# Designing a nanobody against Babesia glutaredoxin-1

The target was glutaredoxin-1, a small redox protein from the parasite Babesia. The site considered here spans parts of its helices, along with nearby strands and loops.

Target sequence: METAEISAWINDHLAKSKVVVFSRSTCPYCVKASGILMGEAPSDVTIVDLDDNPNRPAIMEYFRETTGAATVPRVFIGGKFYGDCSKTVSTLQSGELRKALQNAGCHLK

Starting nanobody: QVQLVESGGGSVQAGGSLRLSCAASGSISSFKNVGWFRQAPGKEREGVAALSIRFGNTYYADSVKGRFTVSLDNAKNTVYLQMNSLKPEDTALYYCAADAEYDFVSLFPSAYDYWGQGTQVTVSA

Modelled complex:
Amino acid sequence: METAEISAWINDHLAKSKVVVFSRSTCPYCVKASGILMGEAPSDVTIVDLDDNPNRPAIMEYFRETTGAATVPRVFIGGKFYGDCSKTVSTLQSGELRKALQNAGCHLK
Amino acid sequence: QVQLVESGGGSVQAGGSLRLSCAASGSISSFKNVGWFRQAPGKEREGVAALSIRFGNTYYADSVKGRFTVSLDNAKNTVYLQMNSLKPEDTALYYCAADAEYDFVSLFPSAYDYWGQGTQVTVSA
Repeated sequence: METAEISAWINDHLAKSKVVVFSRSTCPYCVKASGILMGEAPSDVTIVDLDDNPNRPAIMEYFRETTGAATVPRVFIGGKFYGDCSKTVSTLQSGELRKALQNAGCHLK
Repeated sequence: QVQLVESGGGSVQAGGSLRLSCAASGSISSFKNVGWFRQAPGKEREGVAALSIRFGNTYYADSVKGRFTVSLDNAKNTVYLQMNSLKPEDTALYYCAADAEYDFVSLFPSAYDYWGQGTQVTVSA
């Protein structure tokens, strides 16, 4: 799959949901980050599972190029790269996560 | 410090067409994504169309699909929004926006750091 097709696929997800988590089901950090985000804004979160995606290596390389790391989770809020699990946890603690979700127009619990 | 300036707004009857332009004071190719947004009085700003500078792929709000087309002219350093089959519901202040940091196309305003002043589009019944 060409890079332009990978980009379009990713951007389609980002355009449709205020919070998008690119994830693998076997990743404990993905489970933790997703749980936090679902707890804060359950109606606005989409989790994109990469487990059975044949393009996963190309998708992860695209994330390395565009976000600085070929790791999951890749968390996007309001169509903008937000961070990994560590960022999600630390900003939940500080209250910055709720502000970012609110700025993106999420419905907070 | 790059500035974005919209033009081409105006008044038109329903069913008509308008073409909006967004000119950048610097090179438009220094951005990664450009989007068009609109805001009607008393409503939230909403995404209309977006375009990846690098890949040329586009994304549209469902409400404008098939009627609006976003395009880029690198030689003229300008992004366009062609608006056809206009409806009174399209009446709004239209903004051009750009992002230089990430190559992710979005219809969410929070994804964009650079904004124009807006150009008014008014569609009469």

Residues are numbered sequentially along each chain, not by an antibody scheme, and CDR1 to CDR3 are the nanobody's variable loops. Every complex here was modeled, and every binding outcome is a prediction from those models, not a measurement. Each variant was made from the best design so far, called the parent.

## 1. N57L

Against the parent, N57L was predicted to leave binding about the same. Neither the polar asparagine nor the hydrophobic leucine at this CDR2 position gave a reliable placement on the target, and Asn57 stayed.

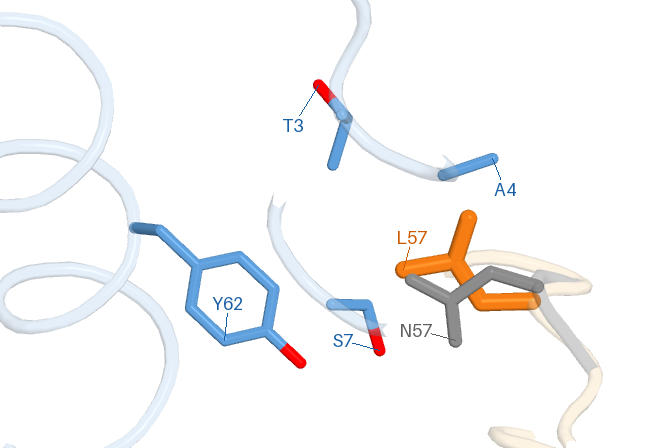
N57L near target Thr3, Ala4 and Ser7, with the parent laid onto the variant's pose (old side chain gray, new one orange, target residues blue). Dashes in these pictures mark polar contacts in a single prediction; a bond that most other predictions lack is treated as absent in the text.

## 2. F108E

For F108E, the computed result was weaker binding. Replacing a CDR3 aromatic ring with a charge may have removed useful hydrophobic surface, but neither model was certain enough to tell. The change was dropped.

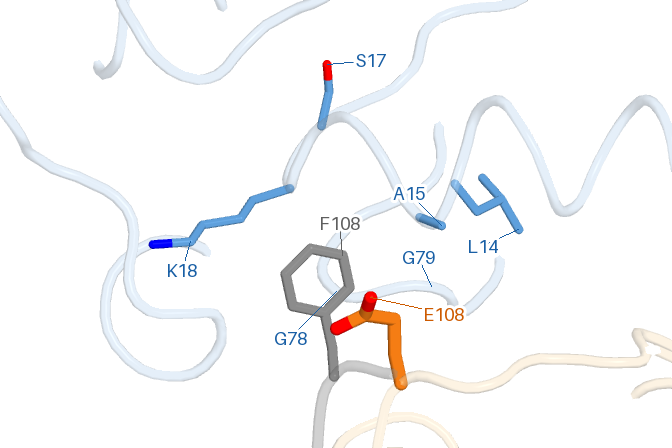
F108E near target Leu14, Lys18 and Gly78.

## 3. Y102F and F104W

With Y102F and F104W together, predicted affinity fell. One CDR3 ring lost its hydroxyl while another grew larger. There were no dependable contacts to explain the result, and neither change was kept.

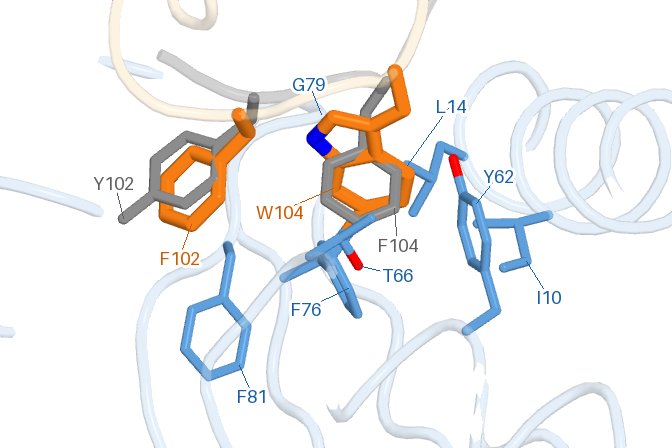
Y102F and F104W near target Tyr62, Phe76 and Phe81.

## 4. F104I

After F104I, the complex was expected to form more readily. The nanobody now had a well-defined position, with Ile104 in CDR3 nestled against target Tyr62, Thr66, Thr67 and Phe76. A compact, branched side chain probably suited this partly aromatic patch better than a broad ring. This variant became the parent.

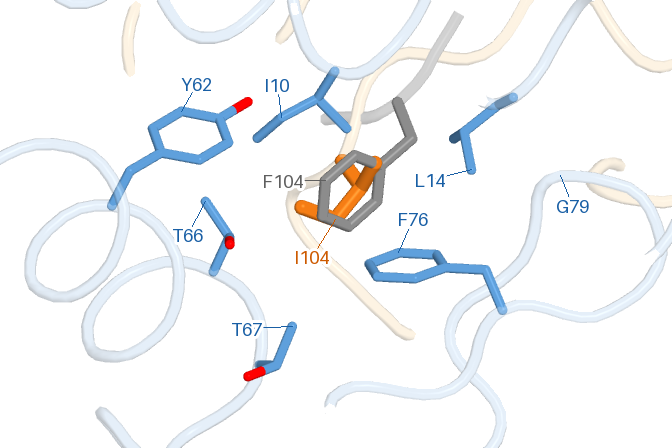
F104I among target Tyr62, Thr66, Thr67 and Phe76.

## 5. E101K

E101K was predicted to make a far poorer binder than the parent. Glu101 in CDR3 had lain against target Lys80 and formed a salt bridge with it, whereas the variant could not be placed reliably. Reversing the charge likely turned attraction into repulsion, and Glu101 stayed.

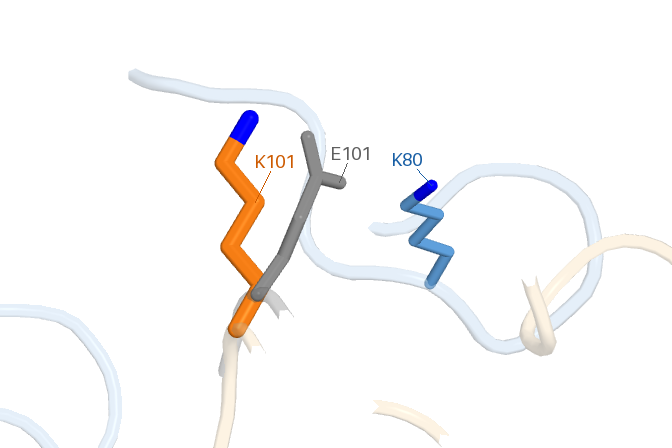
E101K beside target Lys80.

## 6. I104P and D113M

Computed binding for I104P with D113M was much weaker, and the pose became uncertain. In the parent's CDR3, Ile104 covered the patch around target Phe76, while Asp113 formed a salt bridge with target Lys80. Proline may have distorted the loop, and methionine cannot pair charges. Either could explain the loss, and both were discarded.

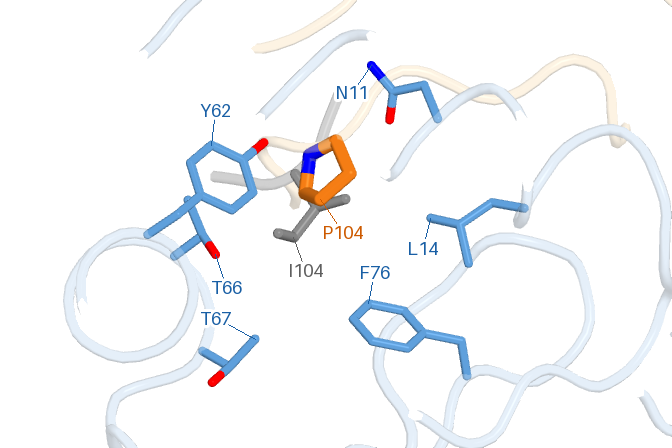
I104P near target Tyr62, Thr66 and Phe76.

## 7. D103L and V105T

For the D103L and V105T variant, predicted affinity fell sharply. In CDR3, Asp103 had rested on target Thr66, their backbones sharing a hydrogen bond, and the backbone of Val105 had bonded to target Asn11. The variant had no clear placement. Either change might have shifted the loop's shape, and neither was retained.

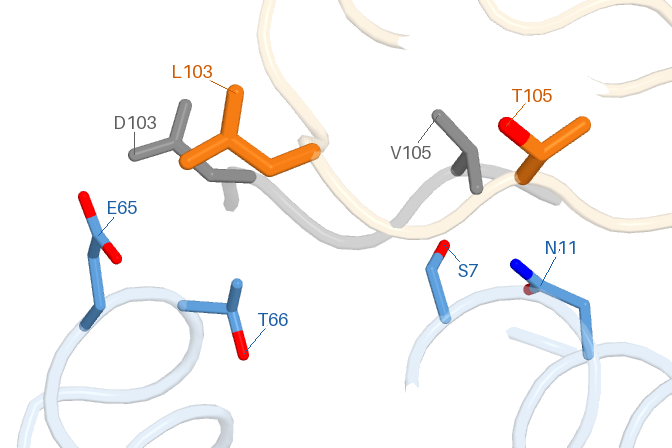
D103L and V105T near target Asn11 and Thr66.

## 8. A111E

With A111E, the complex was expected to form far less readily. Ala111 in CDR3 had sat against target Lys80, and no trustworthy pose remained with glutamate. Although an acid beside a lysine looks attractive, there may have been too little room for it. The parent stood.

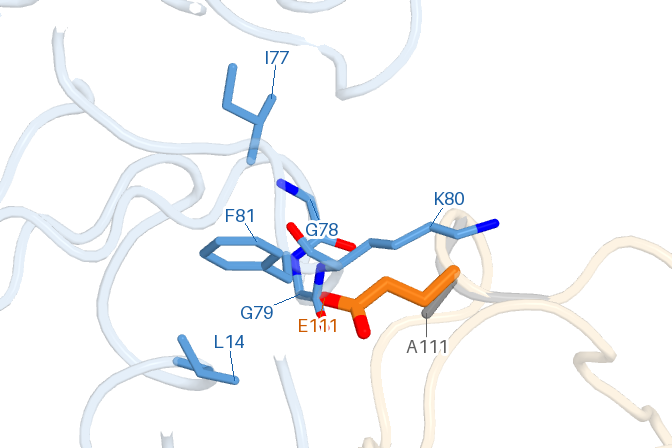
A111E near target Gly78, Gly79 and Lys80, with the variant laid onto the parent's pose.

## 9. A111N

Against the parent, A111N was predicted to give a much poorer binder. The close approach to target Lys80 again gave way to an uncertain pose. Because asparagine is neutral, size or polarity seemed a likelier problem than charge alone. Ala111 stayed.

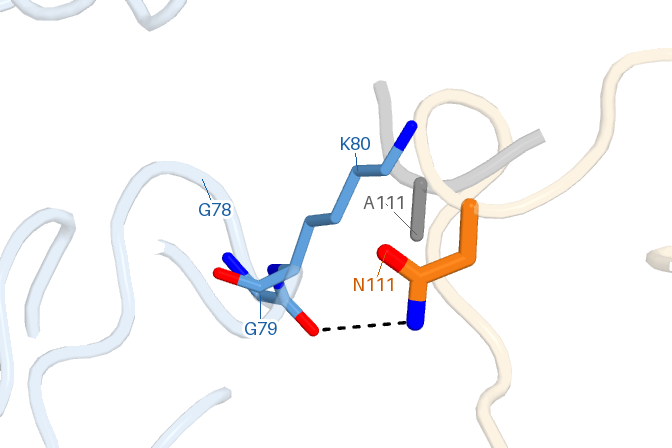
A111N beside target Gly78, Gly79 and Lys80.

## 10. N33V and V105P

The computed result for N33V with V105P was tighter binding. Position 33 in CDR1 had no consistent target contact before or after. Pro105 in CDR3 preserved the backbone hydrogen bond to target Asn11. Elsewhere, binder Phe55 gained contact with target Thr3, while Glu101 and Ile104 lost their packing against target Lys80 and Thr67, respectively.

Proline may have stiffened the loop in a useful shape, but neither change was tested alone. Both were carried forward.

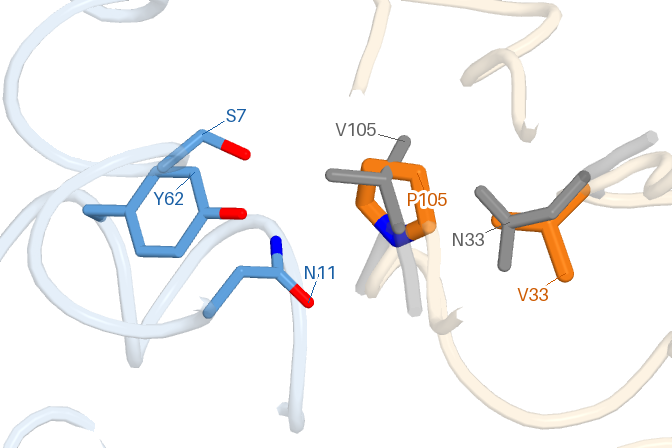
V105P and N33V, with target Ser7, Asn11 and Tyr62.

## 11. I104F

With I104F, predicted affinity fell. The restored ring kept isoleucine's contacts and also reached target Ile10, Leu14 and Thr67. However, binder Arg54 lost its salt bridge to target Glu65, Ser106 its hydrogen bond to target Gly79, and Ala111 its contact with target Lys80. The extra bulk apparently unsettled the wider interface, and Ile104 stayed.

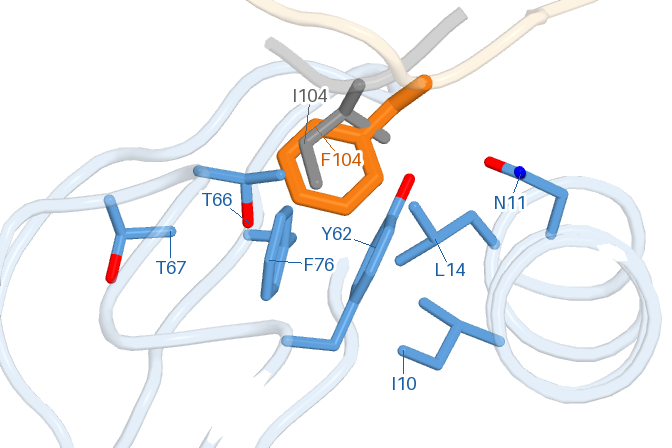
I104F among target Ile10, Leu14, Tyr62 and Phe76.

## 12. A111V

After A111V, the complex was expected to form much less readily. Where alanine had fitted against target Lys80, valine left the pose unresolved, and it was rejected. Acidic, neutral polar and hydrophobic replacements had now all fared badly, pointing to size as the shared problem.

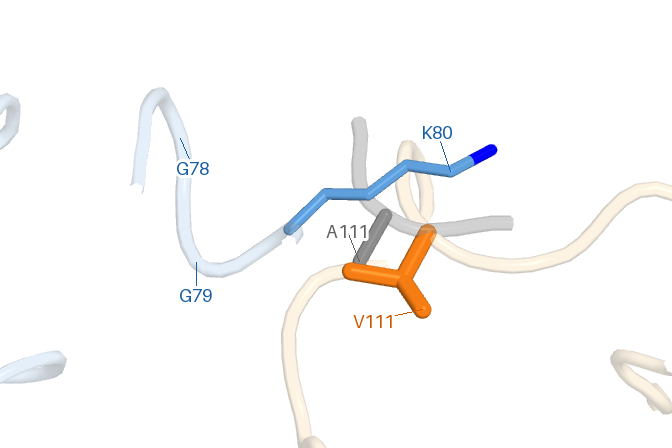
A111V beside target Gly78, Gly79 and Lys80.

## 13. F108W

F108W was predicted to make a far better binder than the parent. Phe108 in CDR3 had lain against target Leu14, Ala15, Gly78 and Gly79. Tryptophan gave up Ala15 but reached Ser17 and Lys18, and hydrogen-bonded to the backbone of Leu14.

Its larger ring and indole NH plausibly explain the gain, which came even though binder Pro105 lost its bond to target Asn11. This variant became the parent.

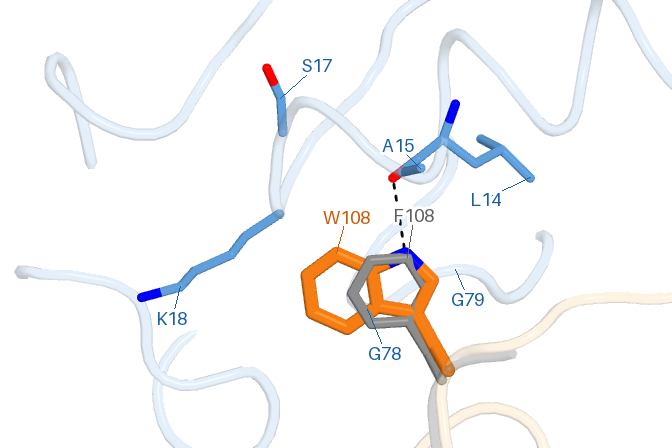
F108W among target Leu14, Ser17, Lys18, Gly78 and Gly79.

## 14. V34M

Computed binding for V34M was essentially unaltered. Neither valine nor the longer methionine at this CDR1 position made lasting contact with the target, consistent with the lack of effect. Val34 stayed.

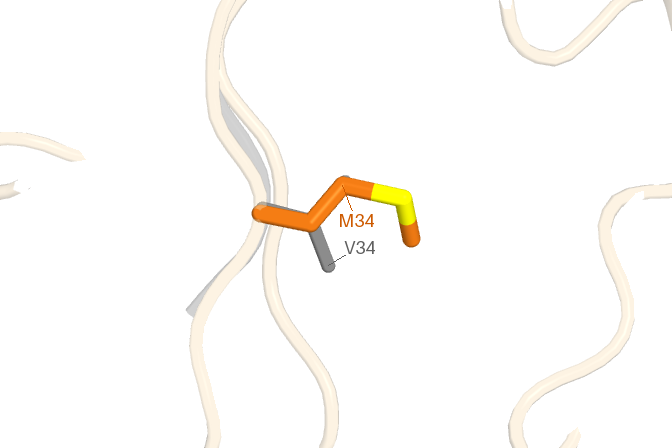
V34M, with no target residue close enough to draw.

## 15. Y102R

For Y102R, predicted affinity dropped steeply. Tyr102 in CDR3 had leaned on target Thr67 and Phe81, and the variant had no dependable placement. A flexible, charged arginine was probably a poor substitute for the ring, especially near target Lys80. Tyr102 was kept.

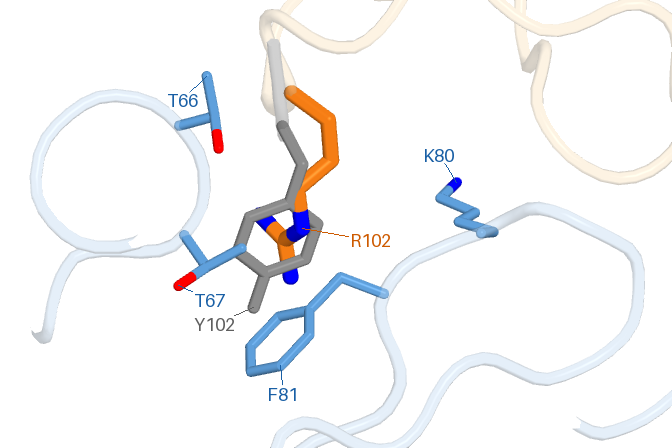
Y102R near target Thr67, Lys80 and Phe81.

## 16. Y59F

With Y59F, the complex was expected to form far less readily. Tyr59 in CDR2 had touched target Ala8, Asn11 and Asp12 and hydrogen-bonded to Asp12. Phenylalanine retained only the Asn11 contact. The hydroxyl, the sole difference between them, appeared to anchor the ring on this helix. Tyr59 stayed.

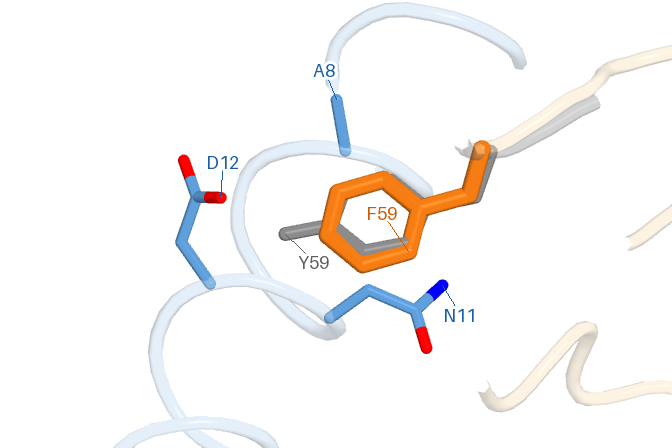
Y59F beside target Ala8, Asn11 and Asp12.

## 17. D103A

Against the parent, D103A was predicted to leave a much poorer binder. Alanine still touched target Thr66 but lost the backbone hydrogen bond, and binder Arg54 lost its salt bridge to target Glu65. New contacts from binder Phe55 to target Thr66 and from Trp108 to target Ala15 did not compensate. Aspartate may have helped hold the CDR3 backbone in position, and it was retained.

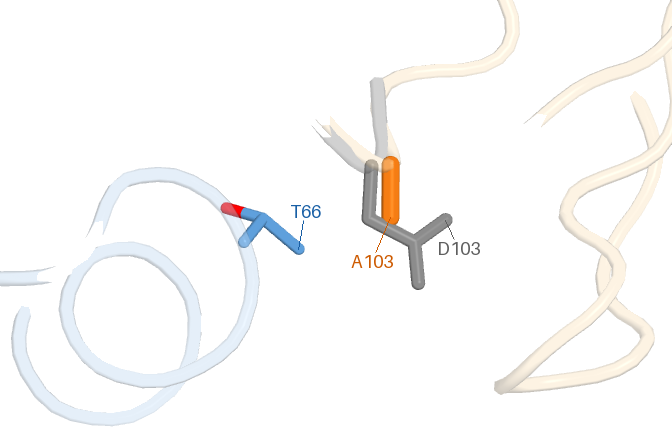
D103A beside target Thr66.

## 18. F55L and I104V

For F55L with I104V, computed binding was weaker. Phe55 in CDR2 had rested against target Glu65, whereas leucine only grazed Glu65 and Thr66. Val104 kept contact with target Phe76 but lost Tyr62 and Thr66, while binder Arg54 gained a hydrogen bond to the Glu65 backbone. Either smaller side chain could have left the interface underfilled, and neither was kept.

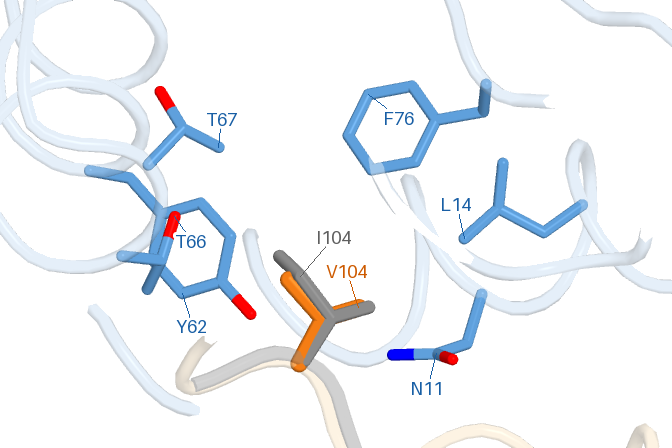
I104V near target Tyr62, Thr66 and Phe76.

## The final design

The best design was variant 13, carrying N33V, F104I, V105P and F108W. It was predicted to bind far better than the starting nanobody, and its interface was modeled with confidence.

Final sequence: QVQLVESGGGSVQAGGSLRLSCAASGSISSFKVVGWFRQAPGKEREGVAALSIRFGNTYYADSVKGRFTVSLDNAKNTVYLQMNSLKPEDTALYYCAADAEYDIPSLWPSAYDYWGQGTQVTVSA

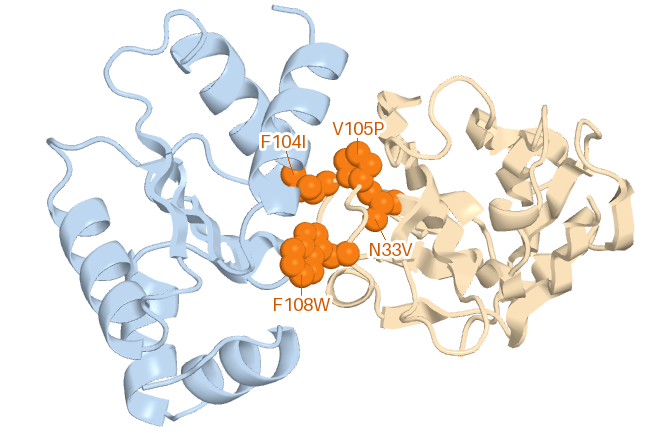
The final complex, with the target pale blue, the binder pale orange and side chains that differ from the start as orange spheres.

## What this target wants from a binder

The predictions favored an interface led by CDR3. Position 104 did best with isoleucine, a medium-sized hydrophobic residue, against target Tyr62, Thr66 and Phe76. Position 108 favored tryptophan, combining broad contact with a hydrogen bond to the backbone of target Leu14. The models also preferred aromatic Tyr102 and Asp103, while Pro105 was favored as a pair with Val33.

Around target Lys80, the favored arrangement was acidic: binder Asp99, Glu101 and Asp113 formed salt bridges, with small Ala111 alongside. Binder Ser106 and Ser110 bonded to the backbones of target Gly79 and Gly78. In CDR2, Tyr59 offered its hydroxyl to target Asp12, while Arg54 and Phe55 met target Glu65. Arg54, Asp99 and the serines were never varied, so their roles rest on modeled contacts alone.

The predictions argued against positive charge at binder positions 101 and 102, anything larger than alanine at 111, an aromatic ring at 104, an acid at 108, and removing either the Asp103 carboxylate or the Tyr59 hydroxyl.